The target was the polymerase beta nucleotidyltransferase domain-containing protein from Candidatus Gottesmanbacteria.

Target sequence: MNARTRKQQLQDELDRILPIIRDQYQPEKVFAYGSFANGVTHQWSDLDIAIVKKTNRKFLDRLQDVMMLAQSKIATEFVVYTPEEFEKMARDNYFVRDEIVEKGKLLYEKN

Starting nanobody, numbered sequentially: QVQLQESGGGLVQPGGSLRLSCAASGTTLSSSVLGWYRQAPGKERELVASIFDEDSADYAESVEGRFTISRDNVKNTLYLQMNSLKPEDTAMYYCRDFNTRSWGQGTQVTVSS

Here is the predicted structure of the unmutated complex.
Amino acid sequence: MNARTRKQQLQDELDRILPIIRDQYQPEKVFAYGSFANGVTHQWSDLDIAIVKKTNRKFLDRLQDVMMLAQSKIATEFVVYTPEEFEKMARDNYFVRDEIVEKGKLLYEKN
Amino acid sequence: QVQLQESGGGLVQPGGSLRLSCAASGTTLSSSVLGWYRQAPGKERELVASIFDEDSADYAESVEGRFTISRDNVKNTLYLQMNSLKPEDTAMYYCRDFNTRSWGQGTQVTVSS
């Protein structure tokens, strides 16, 4: 057992959950954003994950679905948009456009 | 700097009503995904209501039909109208902007006779 930096802890968690989400949830896109994705990780940083998923599920149910799959072991925040919601938010919400689309890191895209 | 501030909590009898408010500064709520969480003593924080627009509000089963989430884009404020309150609704209530990941500081709701 060795001590890990916060950045290593978050990267290890991402490495664990991303294949689970990709293979079991099968989203259209997955982004990391926030301080971890921008390379400014500090001791209180979270793993911030935005997911784009075609679904008829209500927003609350999508969050629960992903949380149950990931079973996160470190502070992880999810948000799940449909493709239509994501396109609207990327046009109309400067945070989604600037912090997720432009500054975020695209981790996975279906194709 | 994004700031969210909740208000409107208090002590109320079973069957009563409260309206919670969440005023925002440093961000515009009008295109955000927003929600209300609550945390009862000894329990984890749970999402009880969320809103994308006026036609796309979601509710936890335990509050559906009793709570209504809404926003006022002119006042840049999120609301939670809570009717038919029960002792089980006793909790600290937090607003959240899911896009900015911002939280408020919470407002206490206590339902007891």

All structures were modelled, so every binding effect is a prediction, not a measurement.

The first edit was F52V in CDR2, where the phenylalanine had rested against target F59, E85 and M89. Modelled in complex, this variant was seemingly a much stronger binder and became the running best. Valine kept target F59 and E85 but left M89. Binder S31 and D58 gained hydrogen bonds, while binder E64 lost its salt bridge to target K58. The smaller side chain perhaps let the nanobody seat better.

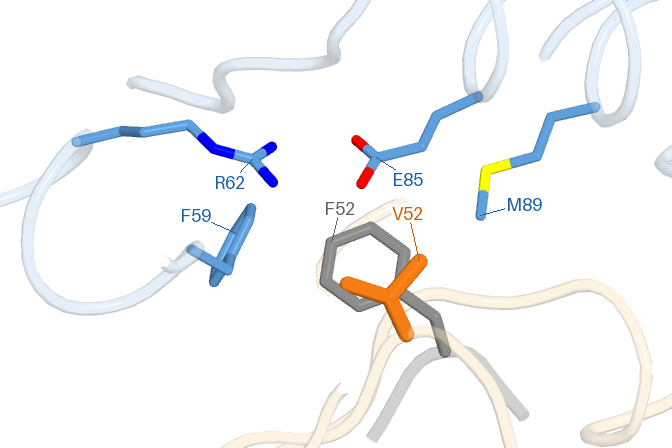
F52V beside target F59, R62, E85 and M89, with the old side chain gray, the new one orange and target residues blue. Only one of the repeated predictions is pictured each time, with dashes for its possible hydrogen bonds; the text follows the consensus of the predictions, so the two can differ.

Next came D58P+Y59L+R101H. In CDR2, D58 had hydrogen-bonded to the backbone of target F59 and L60, and Y59 had grazed L60. In CDR3, R101 had paired with target D48. With these edits, predicted affinity fell steeply. No reliable complex emerged. Proline cannot reproduce aspartate's hydrogen bonds, which may have contributed.

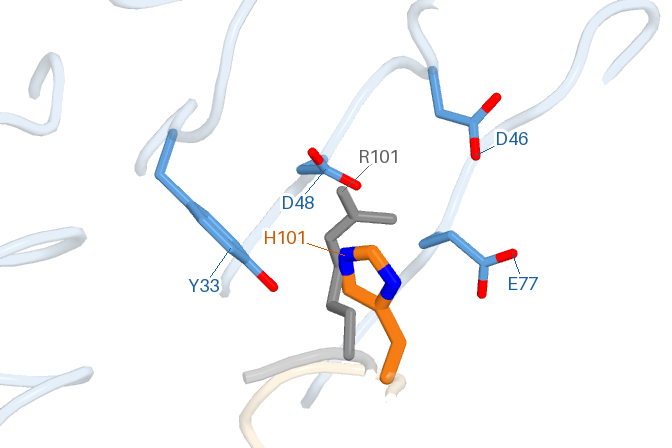
R101H with target Y33, D46, D48 and E77.

S31I+S50I+D58E+T100D spanned all three CDRs. S31 had hydrogen-bonded to target D92 and N93, S50 had brushed target F59 and L60, D58 had bonded to their backbone, and T100 had touched target F95. All told, the variant was predicted to bind more weakly. Binder I31 lost serine's side-chain hydrogen bonds, I50 packed more fully, and E58 and D100 kept similar contacts. The salt bridge from binder R96 to target E77 disappeared, possibly through a shifted fit.

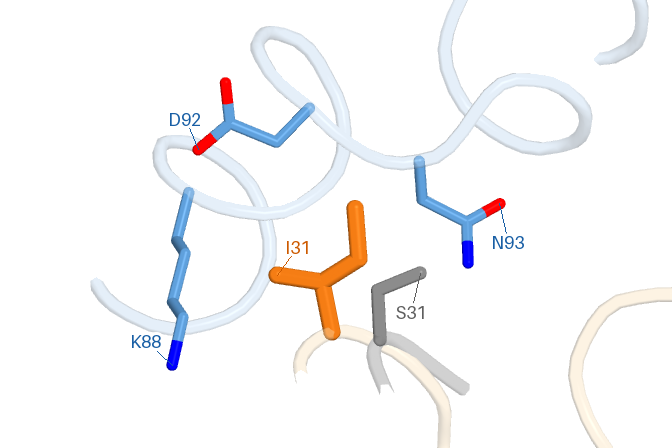
S31I with target K88, D92 and N93.

S50N+D58K+F98L+T100I changed three of those sites again, plus CDR3's F98, which had lain against target F59 and L63. Relative to the running best, it seemed to strongly disfavor complex formation. The pose was uncertain. A lysine facing target K58 and the loss of an aromatic ring were both plausible causes.

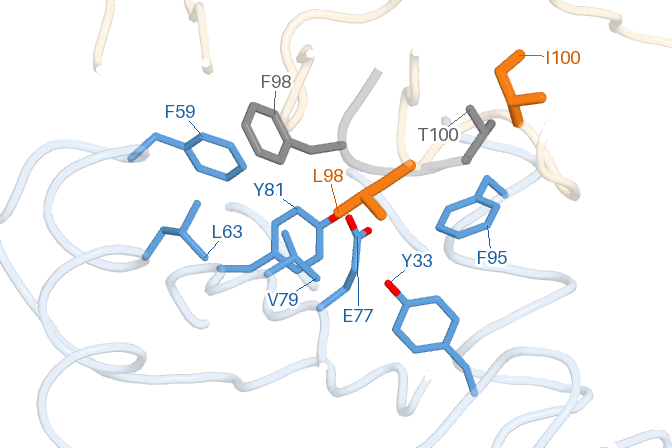
F98L+T100I with target F59, L63, V79 and F95.

In S30R+S31F+D55E+D58S, S30 (CDR1) and D55 (CDR2) had made no lasting contact. S31 had bonded to target D92 and N93, and D58 to the backbone of target F59 and L60. The predicted verdict was a gain, and all four edits were carried forward. Binder F31 lay against target D92 and N93, keeping a backbone bond to N93. Binder S58 kept the bond to target L60, and R30 and E55 stayed free. The ring's broader surface may have helped, though no edit was isolated.

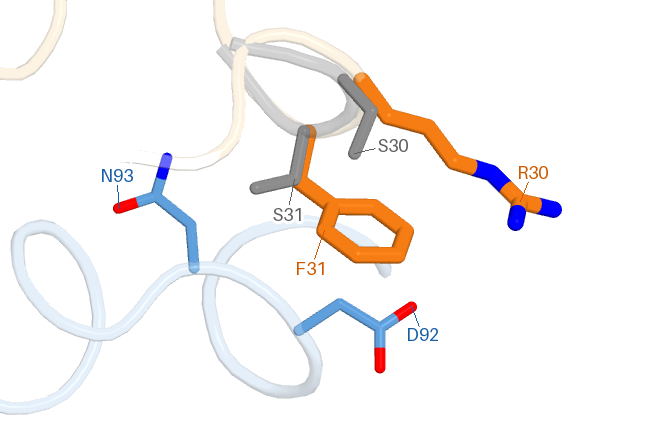
S31F+S30R with target D92 and N93.

N99P replaced a CDR3 asparagine that had hydrogen-bonded to target Y81 and touched V96. The modelled variant was seemingly a weaker binder. Proline kept target V96 but could not bond to Y81, and binder S32 lost its bond to target N93. Those losses probably mattered in this version of the loop.

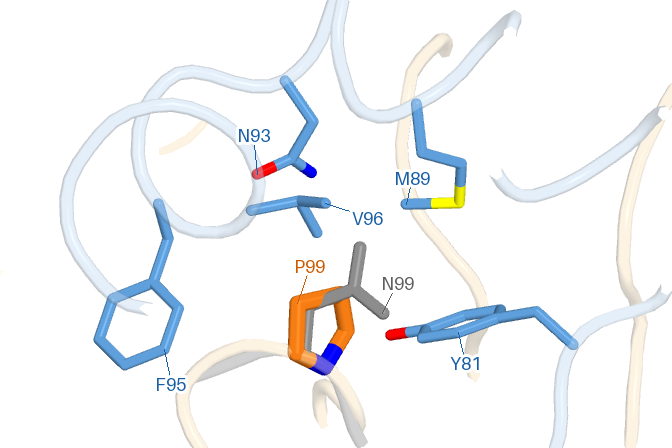
N99P with target Y81, N93, F95 and V96.

F31W+S32M+F98W+N99D altered CDR1's contacts with target D92 and N93, and CDR3's with target F59, L63, Y81 and V96. Where these edits were made, computed affinity dropped sharply. No dependable pose was found, perhaps because three enlarged side chains crowded the interface.

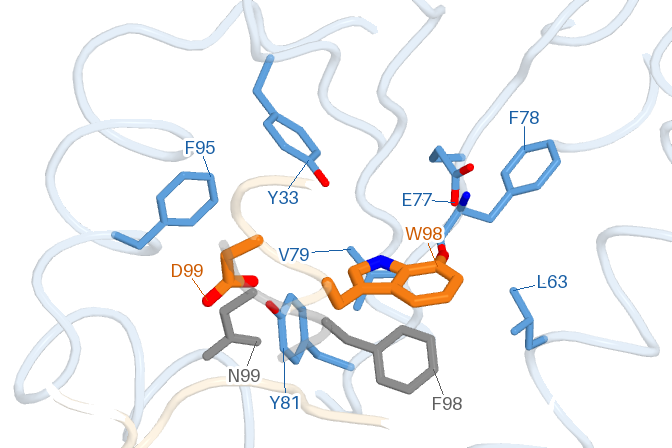
F98W+N99D with target L63, E77, V79 and Y81.

S56D changed a CDR2 serine with no persistent contact. All told, the variant was predicted to bind about as before, and it was not kept. The aspartate formed a salt bridge with target K58 but sat near target E85, so attraction and repulsion may have cancelled.

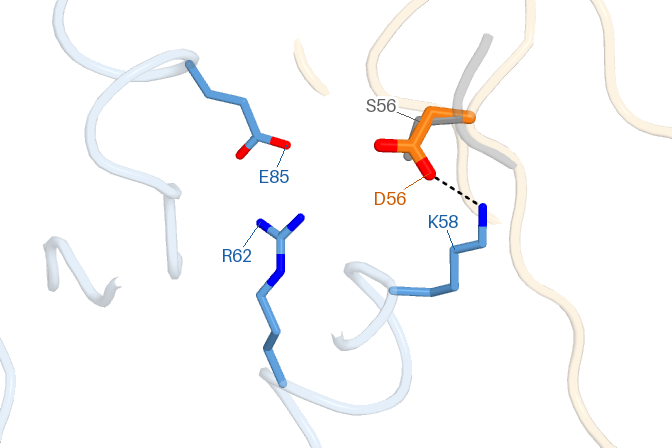
S56D with target K58, R62 and E85.

F31Y+Y59L+F98I followed. F31 had contacted target D92 and N93, Y59 had skimmed target L60, and F98 had touched target F59 and L63. Relative to the running best, the edits seemed to heavily disfavor the complex. Binder Y31 lost target N93, binder I98 lost target L63, and binder L59 still only grazed the surface. Thinner contact in both CDR1 and CDR3 was a likely cause.

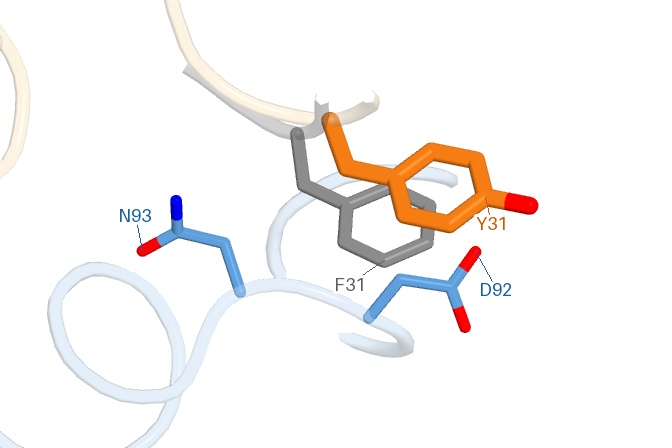
F31Y with target D92 and N93.

F98E alone replaced the ring lying against target F59 and L63. The predicted verdict was a large loss. No trustworthy pose remained, probably because a carboxylate suited this hydrophobic patch poorly. The earlier leucine, tryptophan and isoleucine variants also hinted at a preference for phenylalanine, though each carried other edits.

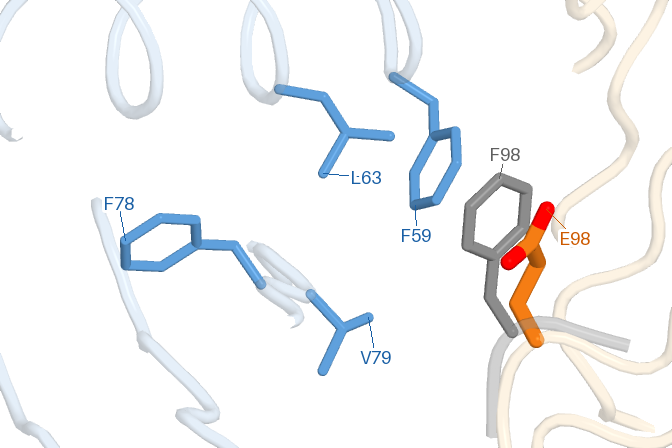
F98E with target F59, L63, F78 and V79.

In V33I+S56D+A57I, CDR1's V33 had touched target F59, Y81 and M89. In CDR2, S56 had been free and A57 had made a backbone hydrogen bond to target K58. The modelled variant was seemingly a stronger binder and became the running best. Binder I33 kept the same partners, perhaps filling the space better, while I57 lost the backbone bond. Binder D56 now paired with target R62 and bonded to the backbone of target F59. Since S56D alone had been neutral, the gain presumably needed at least one companion edit.

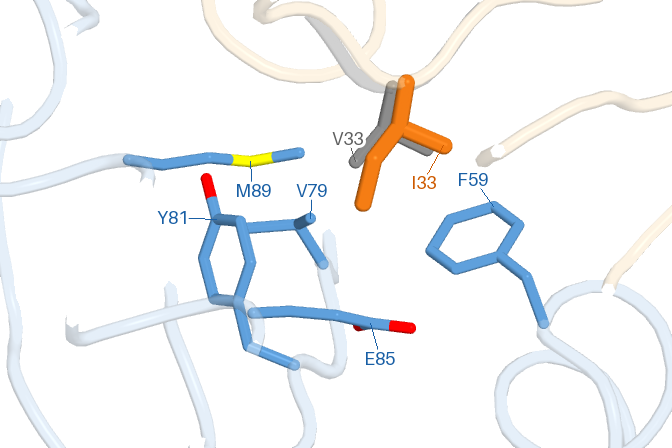
V33I with target F59, Y81 and M89.

V52I+D56S+T100S+R101K came next. V52 had touched target F59 and E85, D56 had paired with target R62, T100 had met target F95, and R101 had paired with target D48. With these edits, predicted affinity plunged. Binder I52, S100 and K101 kept their partners, but S56 made no stable contact. Losing the aspartate's bonds or adding bulk at position 52 could have been responsible.

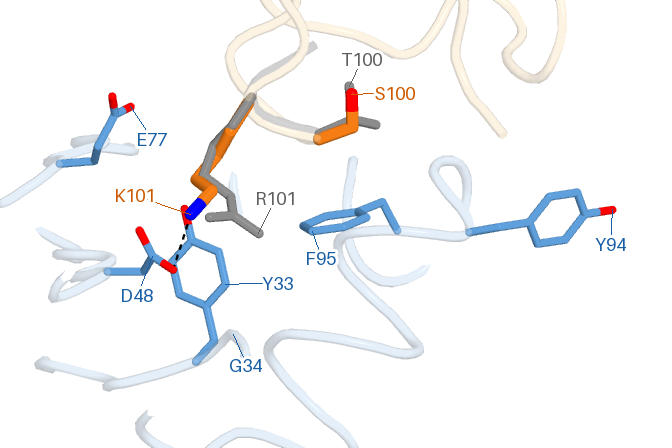
R101K+T100S with target Y33, D48 and F95.

I33L+S50N+Y59L+T100F changed I33, which had nestled against target F59, Y81 and M89, and T100, which had touched target F95. S50 and Y59 had made only glancing contacts. All told, the variant was predicted to bind far more weakly. Without a reliable pose, the cause stayed unclear.

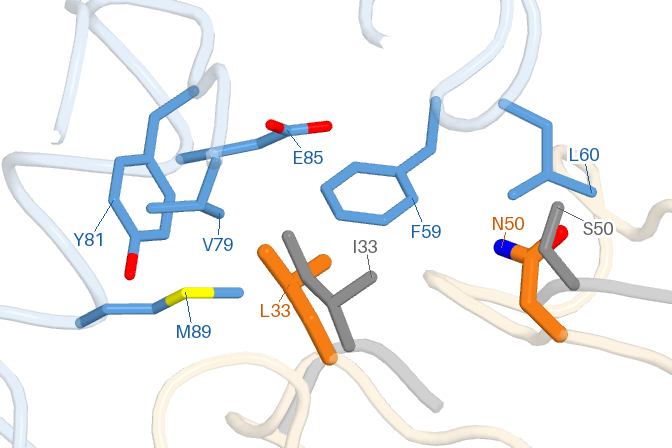
I33L+S50N with target F59, L60, Y81 and M89.

S50P+D56V+T100K+R101H replaced the lightly engaged S50, the T100 beside target F95, and the D56 and R101 paired with target R62 and D48. Relative to the running best, it seemed to greatly disfavor complex formation. No convincing pose formed. Valine could not replace aspartate's polar bonds, and proline may have distorted the start of CDR2.

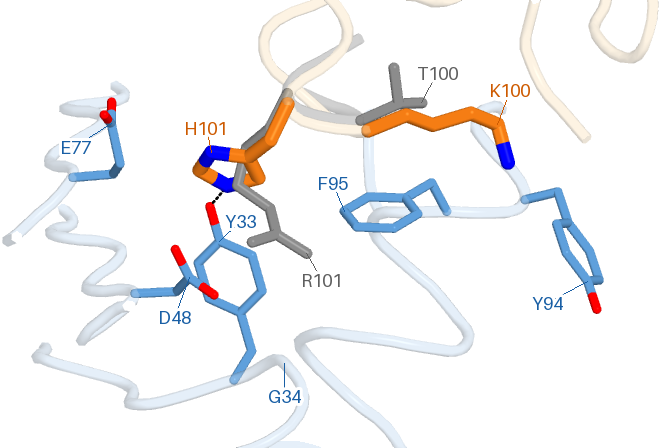
R101H+T100K with target Y33, D48, E77 and F95.

In F31Q+F98L+N99M+T100I, F31 had contacted target D92 and N93, while the three CDR3 residues had covered target F59, L63, Y81, N93, F95 and V96. The predicted verdict was a heavy loss. The binding mode was unresolved, possibly because two aromatic rings had gone at once.

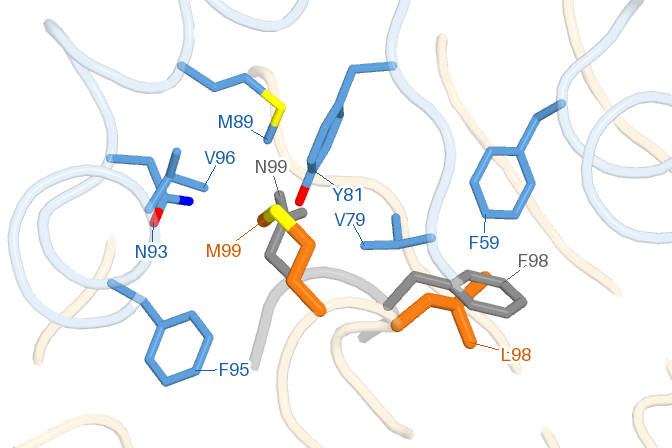
N99M+F98L with target F59, Y81, N93 and V96.

T28D+N99P+T100S+R101G combined an edit at the unengaged T28 of CDR1 with three in CDR3. N99 had bonded to target Y81, T100 had touched target F95, and R101 had paired with target D48. The modelled variant was seemingly a stronger binder and became the running best. Binder P99 and S100 lay against target V96 and F95, while D28 and G101 stayed free. Binder F98 traded target L63 for V79, and binder F31 reached target K88. N99P alone had hurt earlier, so its smaller neighbors may have let the loop accommodate proline.

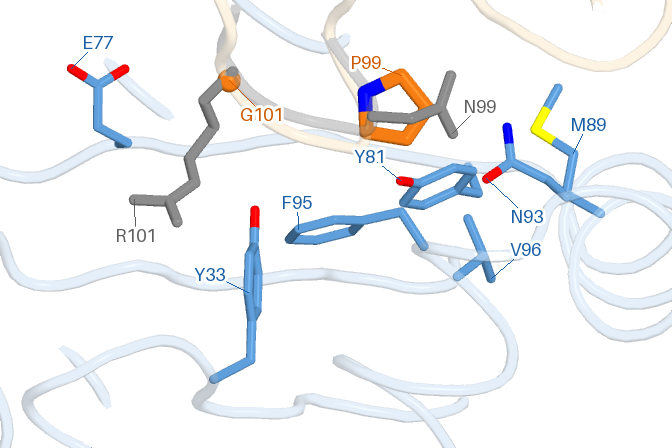
N99P+R101G with target Y33, Y81, F95 and V96.

S32L enlarged a CDR1 serine that had only brushed target M89 and N93. With this edit, predicted affinity fell sharply. Leucine gained no real packing, and the contacts of binder F31 with target K88 and binder F98 with target V79 vanished. Its bulk may have displaced the nanobody.

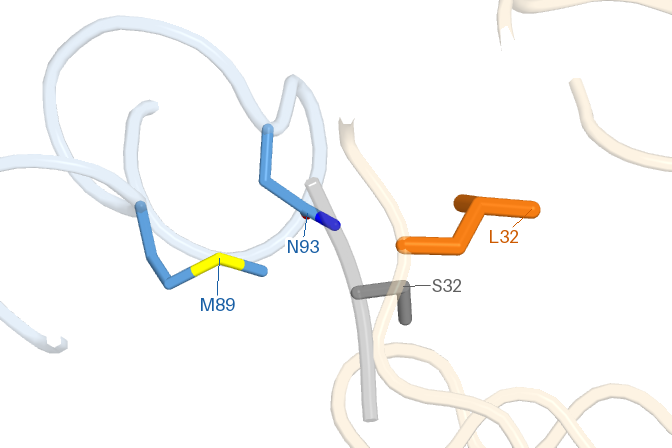
S32L with target M89 and N93.

The T28D+N99P+T100S+R101G variant remained the overall best, predicted to bind far more strongly than the starting nanobody.

Final sequence: QVQLQESGGGLVQPGGSLRLSCAASGTDLRFSILGWYRQAPGKERELVASIVDEEDISYAESVEGRFTISRDNVKNTLYLQMNSLKPEDTAMYYCRDFPSGSWGQGTQVTVSS

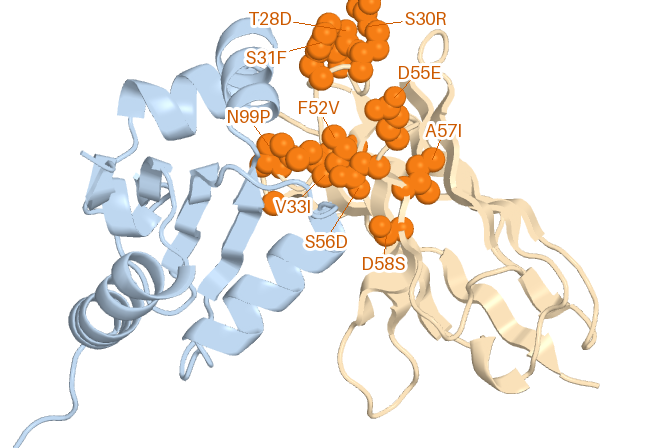
The final complex, with the target pale blue, the binder pale orange and side chains that differ from the start as orange spheres.

The predictions favored hydrophobic cover around target F59, supplied by binder I33, V52 and F98. Valine beat phenylalanine at 52 and phenylalanine beat glutamate at 98, both in single edits. Binder L47 and S58 covered target L60, and binder F31 lay against target K88 and D92, with a backbone bond to N93.

The favored design also paired binder D56 with target R62 and binder R96 with target E77, whereas the salt bridge at binder position 101 was dispensable. Binder P99 and S100 met target V96 and F95, though the proline was favored only alongside other edits. The predictions argued against bulk at binder positions 32 and 52 and a negative charge at 98. Less certainly, they argued against replacing binder S50, Y59 or D56, since those replacements lost only in combination.